# Antibody Fv substitutions against kinesin light chain

The target was kinesin light chain from leotiomyceta, possibly a single domain of it: METSKTTLGVDHPDTLTSIANLASTFWNQGRWEEAEQLQVLVTETSKTKLGVDHPSTLTSMDNLASTYIDQDQWQEAEQLQVLVMERSKTKLGVDHPDTLTSMANLAFT

Starting Fv, numbered sequentially along each chain (H: marks heavy-chain residues, L: light-chain residues, and target residues have no prefix): VH: QVQLVQSGAEVKKPGSSVKVSCKASGGSFSKYAFSWVRQAPGQGLEWMGGIIPDVDDINYAQKFQGRVTITADESTSTAYMELSSLRSEDTAVYYCARDLGPGFPQGLGYWGRGTLVTVSS VL: DIQMTQSPSTLSASVGDRVTITCRASEGKSIFLAWYQQKPGKAPKLLIYKASYLQSGVPSRFSGSRSGTEFTLTISSLQPDDFATYYCQQNRGGTWTFGGGTKVEIK

Co-folded model of the target and the binder:
Amino acid sequence: METSKTTLGVDHPDTLTSIANLASTFWNQGRWEEAEQLQVLVTETSKTKLGVDHPSTLTSMDNLASTYIDQDQWQEAEQLQVLVMERSKTKLGVDHPDTLTSMANLAFT
Amino acid sequence: QVQLVQSGAEVKKPGSSVKVSCKASGGSFSKYAFSWVRQAPGQGLEWMGGIIPDVDDINYAQKFQGRVTITADESTSTAYMELSSLRSEDTAVYYCARDLGPGFPQGLGYWGRGTLVTVSS
Amino acid sequence: DIQMTQSPSTLSASVGDRVTITCRASEGKSIFLAWYQQKPGKAPKLLIYKASYLQSGVPSRFSGSRSGTEFTLTISSLQPDDFATYYCQQNRGGTWTFGGGTKVEIK
């Protein structure tokens, strides 16, 4: 991560990947708030570089929602899951498997 | 194209150790999570532990804590699992596997062919 | 570590049947659950990740769903290639736990 961040900008795919891995490490340790901070950075950078509808951006939003659930922040998780569902419907259609997955996840919340 | 090539079958005596290797090719090594999974004859799958080399994040299943050591060598793109104090119950096929993508756990999308370790009494 | 209770352990079915396999987690928060298919002598193959996302190359007759702590793998119309053993696996806190497996056998 350090070499990737020093040599390449924060927006570079390799640096962003290392940040996501660090967030996963914090998540594994139960450090939800630290994981969230990095996940927000990954998500916002992915929105800017790849677009809101890009599969990687939607995946990062699902991951962030999971961290919110771990923190009992259900409203924040629901807001993200609604957004993921709406983007999946617009891009992929109502009957697409990923759209149905987002609807099921939202119902859980 | 991601490929995971494991070291060959081994026969070990009780009380000894075994170290299985898993060489990754066809993709970035250090940024992905690698897991070790075993399967005793006629039994189910059992996750032993895993590593993310980039951030040196190592996790072990509680059952194997204290007997398993998982390491990675980024220069050779190789992950290792060492199991000590072997018993006959450790006879199994040992798989290495890589998660689908970097970041958060999703699922083990790529698997080695397995390494048979036989512990003879 | 979480506990995964997978049921049934064995299931007999005919080609064309709808097959349902269930895993129940001891904890209800994590969405990181995967489903695998394994044939004798082969490594497992990932079917479903994050409870309901279909892995690339997996036929659409496979689907995953969740209700609370209960996760379900469904095969809408069983095919000859689907006779195999199926495993769930959930991640919590960096550790993965497999269910006990479900062997789907020809009736």

All structures and binding effects described here were predicted by computation, not measured.

## Step 1: H:Lys31 to His, H:Ile52 to Gly

With these substitutions, the binder was predicted to hold the target less tightly than the starting design, the first incumbent. In CDR-H1, H:Lys31 had rested against Asp14 and Thr17, hydrogen-bonded to Ser18 and reached Asn21 through its backbone. H:Ile52 in CDR-H2 had also leaned on Asn21. The variant had no reliable pose, so its contacts were unknown, though glycine could not have supplied isoleucine's packing surface.

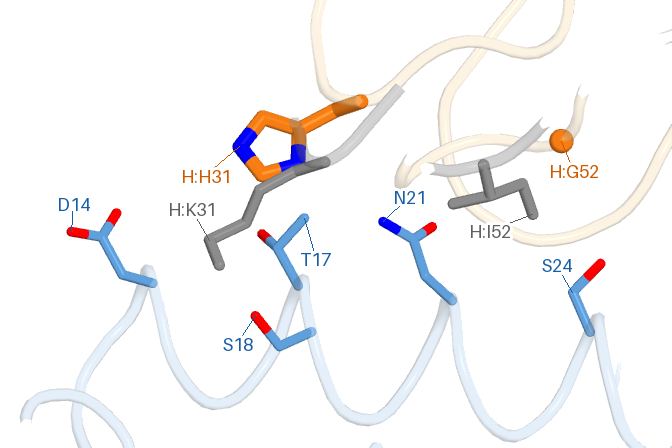
H:Lys31 to His and H:Ile52 to Gly near Thr17, Ser18 and Asn21, with old side chains gray, new ones orange and target residues blue. These views use one predicted model apiece and draw its polar contacts as dashes; the text goes by what most predictions agree on, which may be fewer bonds.

## Step 2: H:Gly103 to Asp, L:Gly28 to Met

This pair destabilized the modelled complex and left its pose uncertain. The backbone of H:Gly103 in CDR-H3 had hydrogen-bonded to Asn21, whereas L:Gly28 in CDR-L1 only grazed Phe108. Replacing glycine adds bulk and restricts the backbone, which may have disturbed either loop.

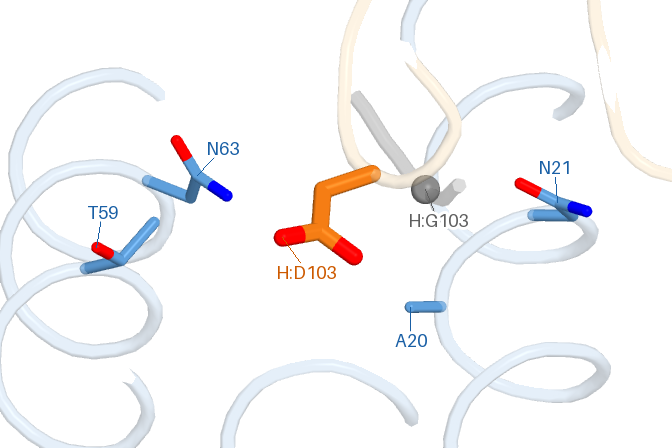
H:Gly103 to Asp near Ala20, Asn21, Thr59 and Asn63.

## Step 3: H:Asp54 to Tyr, L:Lys29 to His

Against the incumbent, these substitutions were predicted to make a far poorer binder. H:Asp54 in CDR-H2 had hydrogen-bonded to Ser18, and L:Lys29 in CDR-L1 had lain against Ile69 while forming a salt bridge with Asp72. No dependable pose emerged. Tyrosine is much larger than aspartate and histidine is mostly uncharged, so both polar links may have been lost.

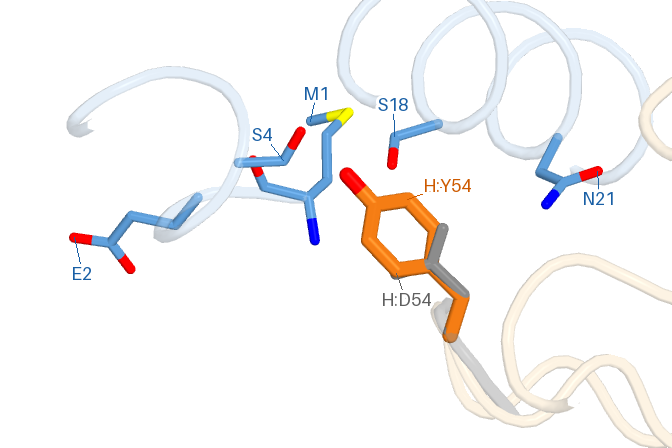
H:Asp54 to Tyr near Met1, Ser18 and Asn21, with the variant overlaid on the earlier design's pose.

## Step 4: H:Lys31 to Leu, H:Phe104 to Ser

This variant was modelled as probably tighter than the incumbent, and replaced it. H:Leu31 kept the packing on Thr17 and the backbone bond to Asn21, but gave up lysine's contacts with Asp14 and Ser18. H:Asp54 now also packed against Ser18.

In CDR-H3, H:Phe104 had touched Ala23, Ser24, Trp27, Gln39 and Asn63, whereas H:Ser104 made just a hydrogen bond to Asn63. A small hydroxyl may have suited this partly polar site better than a ring, although the leucine could equally have supplied the gain.

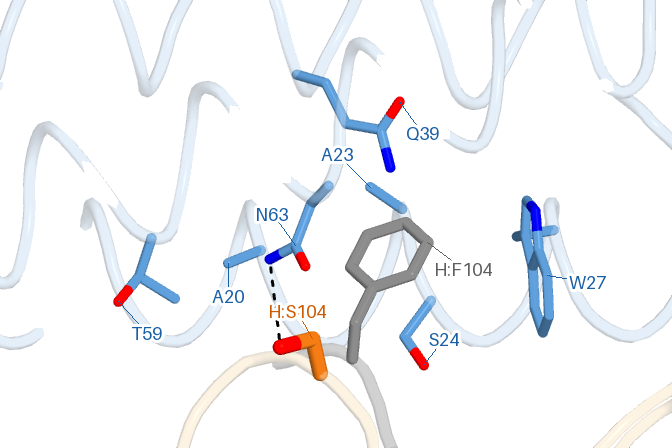
H:Phe104 to Ser near Ala23, Ser24, Trp27, Gln39 and Asn63.

## Step 5: H:Ala33 to Asp, L:Ser52 to Leu

With this pair, predicted binding weakened. In CDR-L2, L:Ser52 had touched Thr101 and bonded to it through the backbone. L:Leu52 lost that bond but packed against Thr101, Ala104 and Asn105. Position H:33 in CDR-H1 made no lasting target contact as either residue. The contacts did not settle the cause, though the new charge may have been poorly accommodated within the binder.

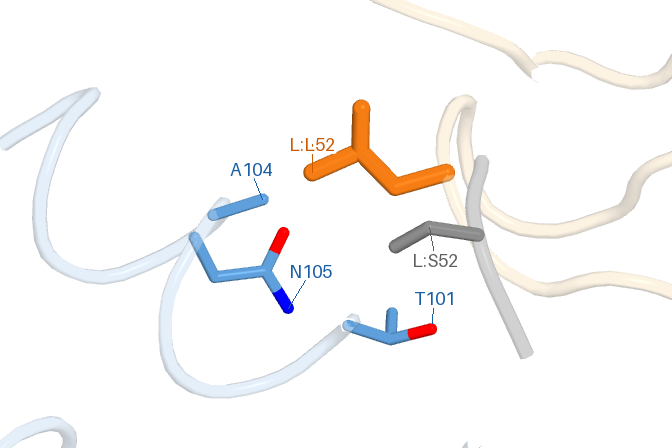
L:Ser52 to Leu near Thr101, Ala104 and Asn105.

## Step 6: H:Asp54 to Lys, L:Gly93 to Val

These substitutions strongly destabilized the computed complex, and no pose could be trusted. H:Asp54 had hydrogen-bonded to Ser18 and the backbone of Met1, and lysine replaced this short acceptor with a long, positive donor. L:Gly93 in CDR-L3 had only brushed Trp27 and Asn28, but a branched valine might have strained its loop.

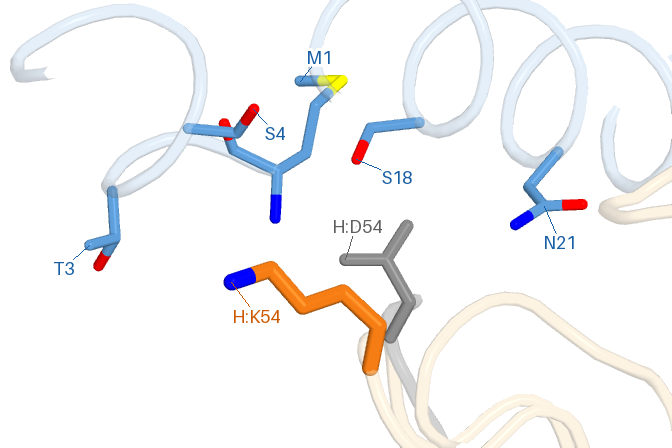
H:Asp54 to Lys near Met1, Ser18 and Asn21, with the variant overlaid on the earlier design's pose.

## Step 7: H:Asp57 to His, L:Phe32 to Asn

Compared with the incumbent, this pair was expected to leave a much poorer binder. H:Asp57 in CDR-H2 had both packed against and hydrogen-bonded to Thr25, while L:Phe32 in CDR-L1 lay against Trp27 and Ser66. The variant could not be placed with confidence. Losing a carboxylate beside the threonine, or a ring beside the tryptophan, could each have been costly.

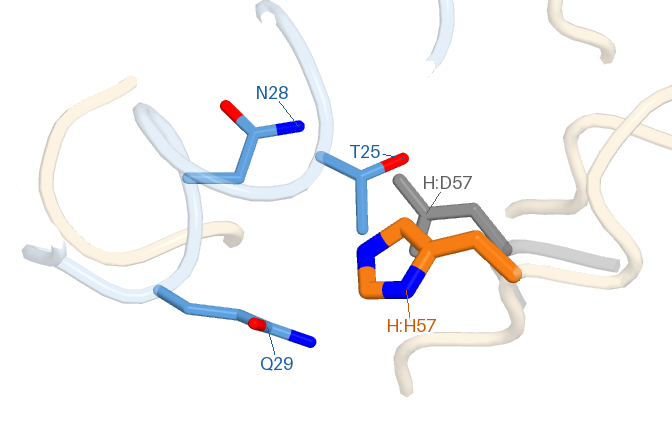
H:Asp57 to His near Thr25, Asn28 and Gln29.

## Step 8: L:Ser30 to Asn, L:Gly93 to Arg

The prediction for this variant was probably looser binding than the incumbent's. Both original residues had only skimmed the target. L:Asn30 in CDR-L1 packed against Ser66 and Ile69 and hydrogen-bonded to Asp70 and the Ser66 backbone. L:Arg93 formed a salt bridge with Asp70, and L:Lys29 gained a bond to the Ile69 backbone.

Elsewhere, L:Phe32 lost its contact with Ser66, and the hydrogen bonds from L:Ser52 to Thr101 and from L:Tyr53 to Asp62 disappeared. The new contacts around Asp70 seemed to come at the expense of the light chain's wider fit.

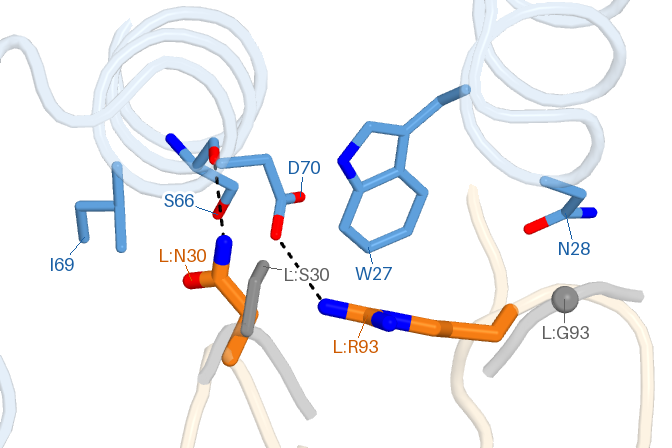
L:Ser30 to Asn and L:Gly93 to Arg near Ser66, Ile69 and Asp70.

## Step 9: H:Ile52 to Val, H:Gly103 to Lys

With these substitutions, the binder was predicted to bind far less tightly, and its pose was unresolved. Both positions had engaged Asn21, H:Ile52 by packing and H:Gly103 by a backbone hydrogen bond. Shortening one side chain while adding a long, charged one at the other may have loosened the hold on that asparagine from two sides.

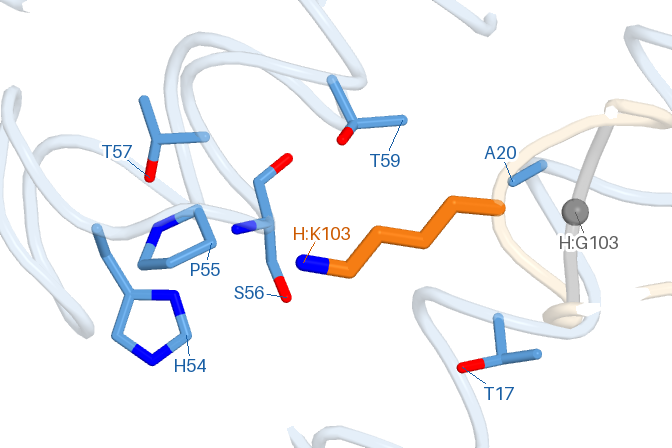
H:Gly103 to Lys near Thr17, Ala20, Ser56 and Thr59, with the variant overlaid on the earlier design's pose.

## Step 10: L:Phe32 to Tyr, L:Asn91 to Tyr

The two tyrosines stabilized the predicted complex and were carried forward. L:Tyr32 stayed against Trp27 and exchanged phenylalanine's contact with Ser66 for a hydrogen bond to Asn63. In CDR-L3, L:Asn91 had scarcely reached Trp27 and Asn28, but L:Tyr91 packed against both and hydrogen-bonded to Asn28. L:Lys29 also gained contact with Asp70.

Tyrosine plausibly suited this patch because it offered a ring to the tryptophan and a hydroxyl to the nearby asparagines. Neither substitution was tested alone.

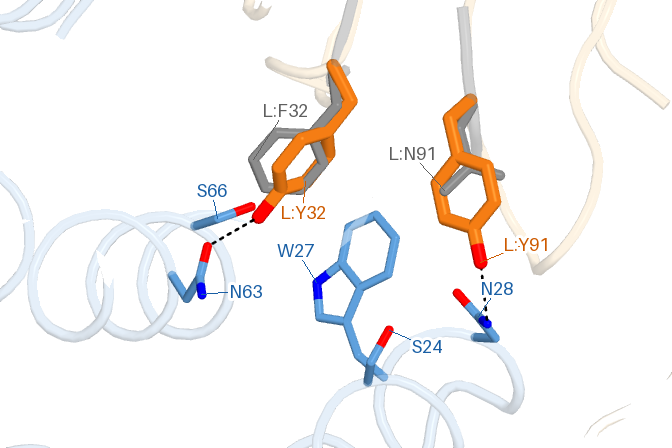
L:Phe32 to Tyr and L:Asn91 to Tyr near Trp27, Asn28, Asn63 and Ser66.

## Step 11: L:Lys50 to Ser, L:Ser52 to Leu

Against the incumbent, this CDR-L2 pair was predicted to give a better binder, and it became the new incumbent. L:Lys50 had formed a salt bridge with Asp62, whereas L:Ser50 made no persistent contact. The pose shifted, and position L:52 went from grazing Thr101 and Ala104 to grazing Met85.

These local contacts did not explain the gain, which may have come from the new seating. The same leucine had been part of the weaker variant in step 5, so it was no guarantee of improvement.

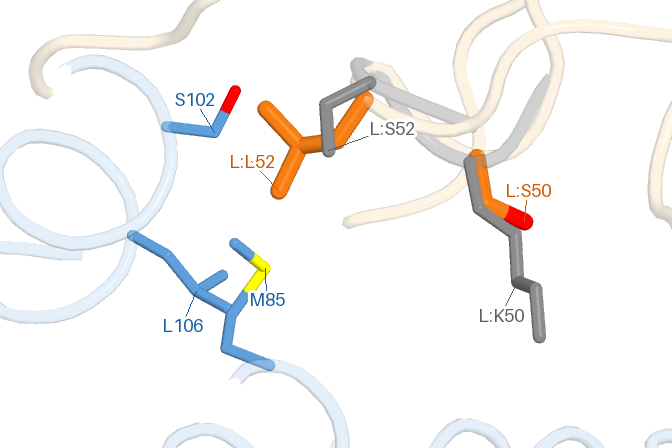
L:Ser52 to Leu and L:Lys50 to Ser near Met85, Ser102 and Leu106, with the old binder overlaid on the new pose.

## Step 12: H:Asp57 to Thr, L:Leu52 to His

This variant was computed to be probably far looser than the incumbent, with no reliable pose. H:Asp57 had still been packed against and bonded to Thr25, while L:Leu52 made only light contact with Met85. Threonine can hydrogen-bond but lacks aspartate's charge and reach, making it the likelier cause, though the histidine could not be excluded.

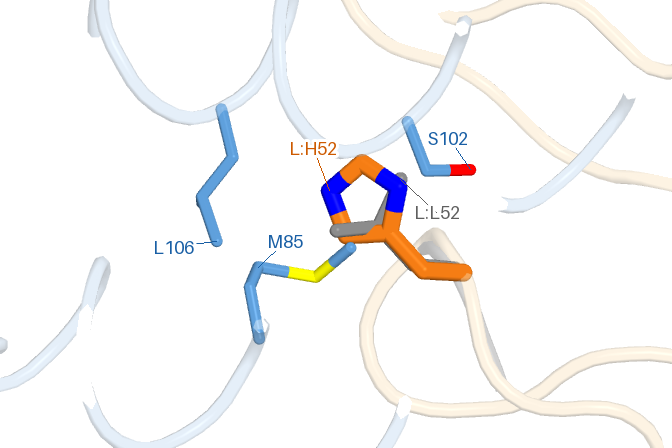
L:Leu52 to His near Met85, Ser102 and Leu106, with the variant overlaid on the earlier design's pose.

## Step 13: H:Ile52 to Ser, L:Arg92 to Ser

With both serines, modelled binding was much weaker and the pose uncertain. H:Ile52 had packed against Asn21, and L:Arg92 in CDR-L3 had lain along Trp27 while forming a salt bridge with Asp70. Serine offered neither the length nor the charge for arginine's double role. At H:52, it joined glycine and valine as a smaller residue found only in weaker variants.

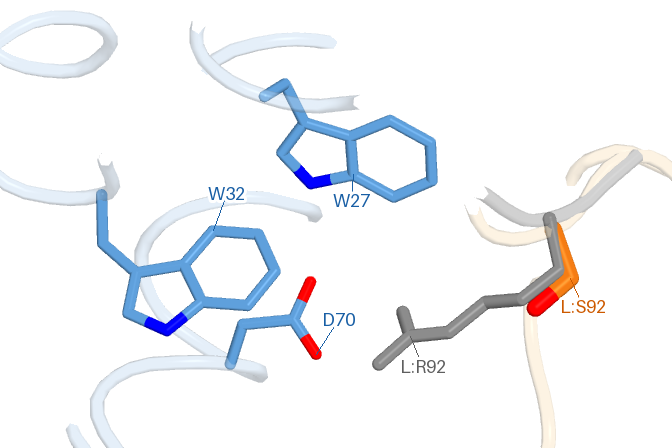
L:Arg92 to Ser near Trp27, Trp32 and Asp70, with the variant overlaid on the earlier design's pose.

## Step 14: H:Asp54 to Gly, H:Ser104 to Tyr

This pair greatly destabilized the predicted complex, leaving no dependable pose. H:Asp54 had been hydrogen-bonding to both Ser18 and Asn21, which glycine had no side chain to do. H:Ser104 had bonded to Asn63, and tyrosine may have crowded that site by restoring the kind of bulk removed in step 4.

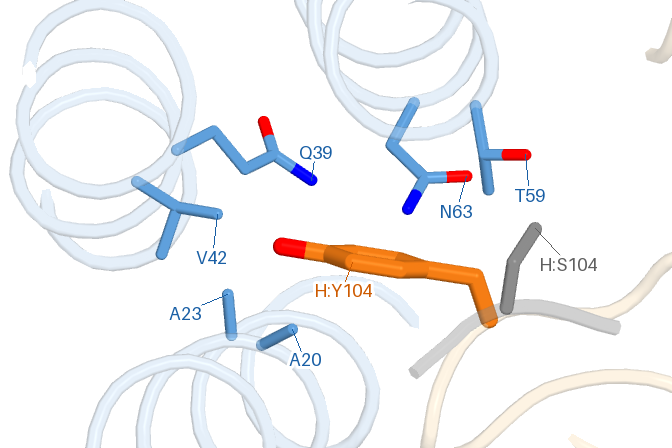
H:Ser104 to Tyr near Ala23, Gln39 and Asn63, with the variant overlaid on the earlier design's pose.

## Step 15: H:Asp54 to Tyr, L:Leu52 to Tyr

Relative to the incumbent, these tyrosines were expected to make a far poorer binder, which could not be confidently placed. One replaced the aspartate bonded to Ser18 and Asn21, and the other replaced the leucine at the edge of Met85. Every replacement of H:Asp54, whether aromatic, positive or minimal, had now accompanied a large loss, suggesting a need for a compact hydrogen-bond acceptor.

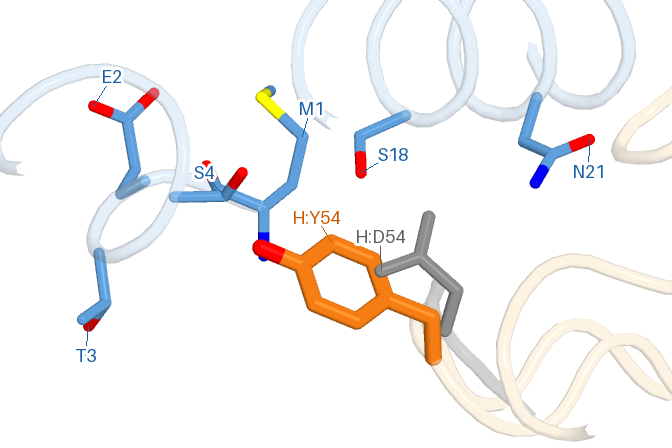
H:Asp54 to Tyr near Met1, Ser18 and Asn21, with the variant overlaid on the earlier design's pose.

## Step 16: H:Asp57 to Ser, L:Ile31 to Phe

The model marked this variant as probably much looser than the incumbent and gave no trustworthy pose. L:Ile31 in CDR-L1 had fitted against Asp62 and Ser66, where a phenyl ring may have been too large. Serine, like histidine and threonine before it, removed the H:57 carboxylate from Thr25, a plausible common cause of all three large losses.

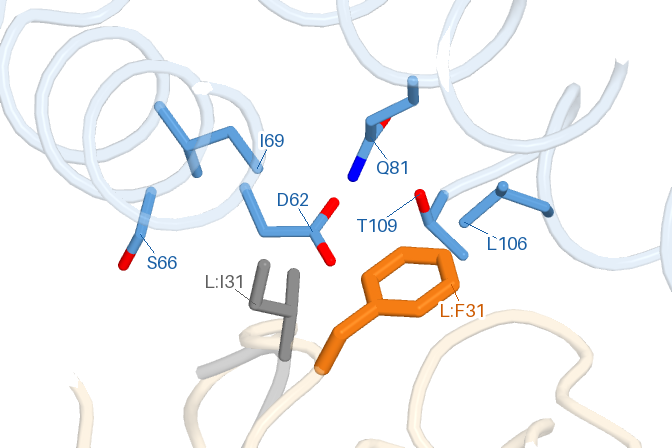
L:Ile31 to Phe near Asp62, Ser66 and Ile69, with the variant overlaid on the earlier design's pose.

## Step 17: H:Gly103 to Lys, L:Leu52 to Met

With this pair, the binder was predicted to hold the target less tightly. H:Lys103 packed against Ala20 and Val42 and hydrogen-bonded to Ser56, but glycine's backbone bonds to Asn21 and Asn63 were gone, as was the bond from H:Ser104 to Asn63. L:Met52 made fuller contact with Met85, H:Gln106 met Thr59, and L:Tyr32 packed against Asn63. The added packing apparently did not repay the lost CDR-H3 hydrogen bonds.

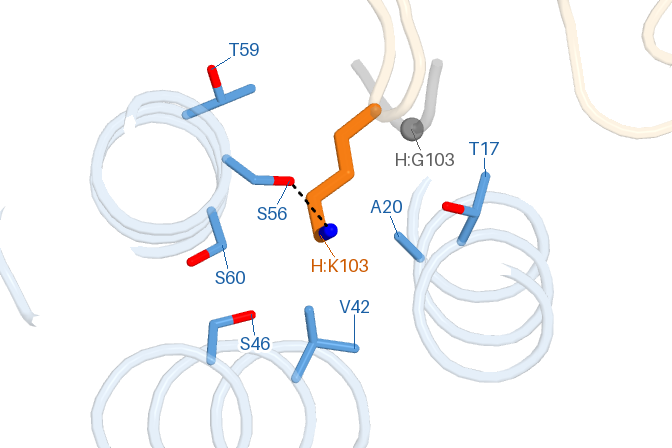
H:Gly103 to Lys near Ala20, Val42, Ser56 and Thr59.

## The resulting design

The best design was the incumbent from step 11: VH: QVQLVQSGAEVKKPGSSVKVSCKASGGSFSLYAFSWVRQAPGQGLEWMGGIIPDVDDINYAQKFQGRVTITADESTSTAYMELSSLRSEDTAVYYCARDLGPGSPQGLGYWGRGTLVTVSS VL: DIQMTQSPSTLSASVGDRVTITCRASEGKSIYLAWYQQKPGKAPKLLIYSALYLQSGVPSRFSGSRSGTEFTLTISSLQPDDFATYYCQQYRGGTWTFGGGTKVEIK

It carried H:Leu31, H:Ser104, L:Tyr32, L:Ser50, L:Leu52 and L:Tyr91. It was predicted to bind far better than the starting design, with moderate confidence in the modelled interface.

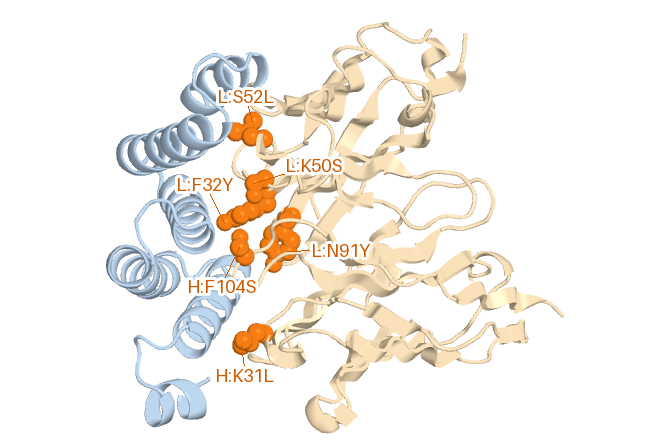
The whole final complex, with the target pale blue, the binder pale orange and side chains that differ from the start as orange spheres.

## What the predictions favored

Because substitutions came in pairs, each preference was an inference. Along the target helix from Asp14 to Asn28, the predictions favored short carboxylates at H:54, facing Ser18 and Asn21, and at H:57, facing Thr25. Hydrophobic H:Leu31, H:Ile52 and H:Val55 supplied packing beside them. In CDR-H3, glycine at H:103 and a small hydroxyl at H:104 suited hydrogen bonding to Asn21 and Asn63.

On the light chain, the predictions favored tyrosines at L:32 and L:91 around Trp27, bonded to Asn63 and Asn28 respectively. L:Lys29 and L:Arg92 supplied positive charges for Asp72 and Asp70, and L:Ile31 and L:Tyr53 met Asp62. The salt bridge from L:50 appeared dispensable.

The changes to avoid were replacing either CDR-H2 aspartate, shrinking H:Ile52, enlarging H:103, H:104 or L:Gly93, and adding contacts at the cost of established hydrogen bonds.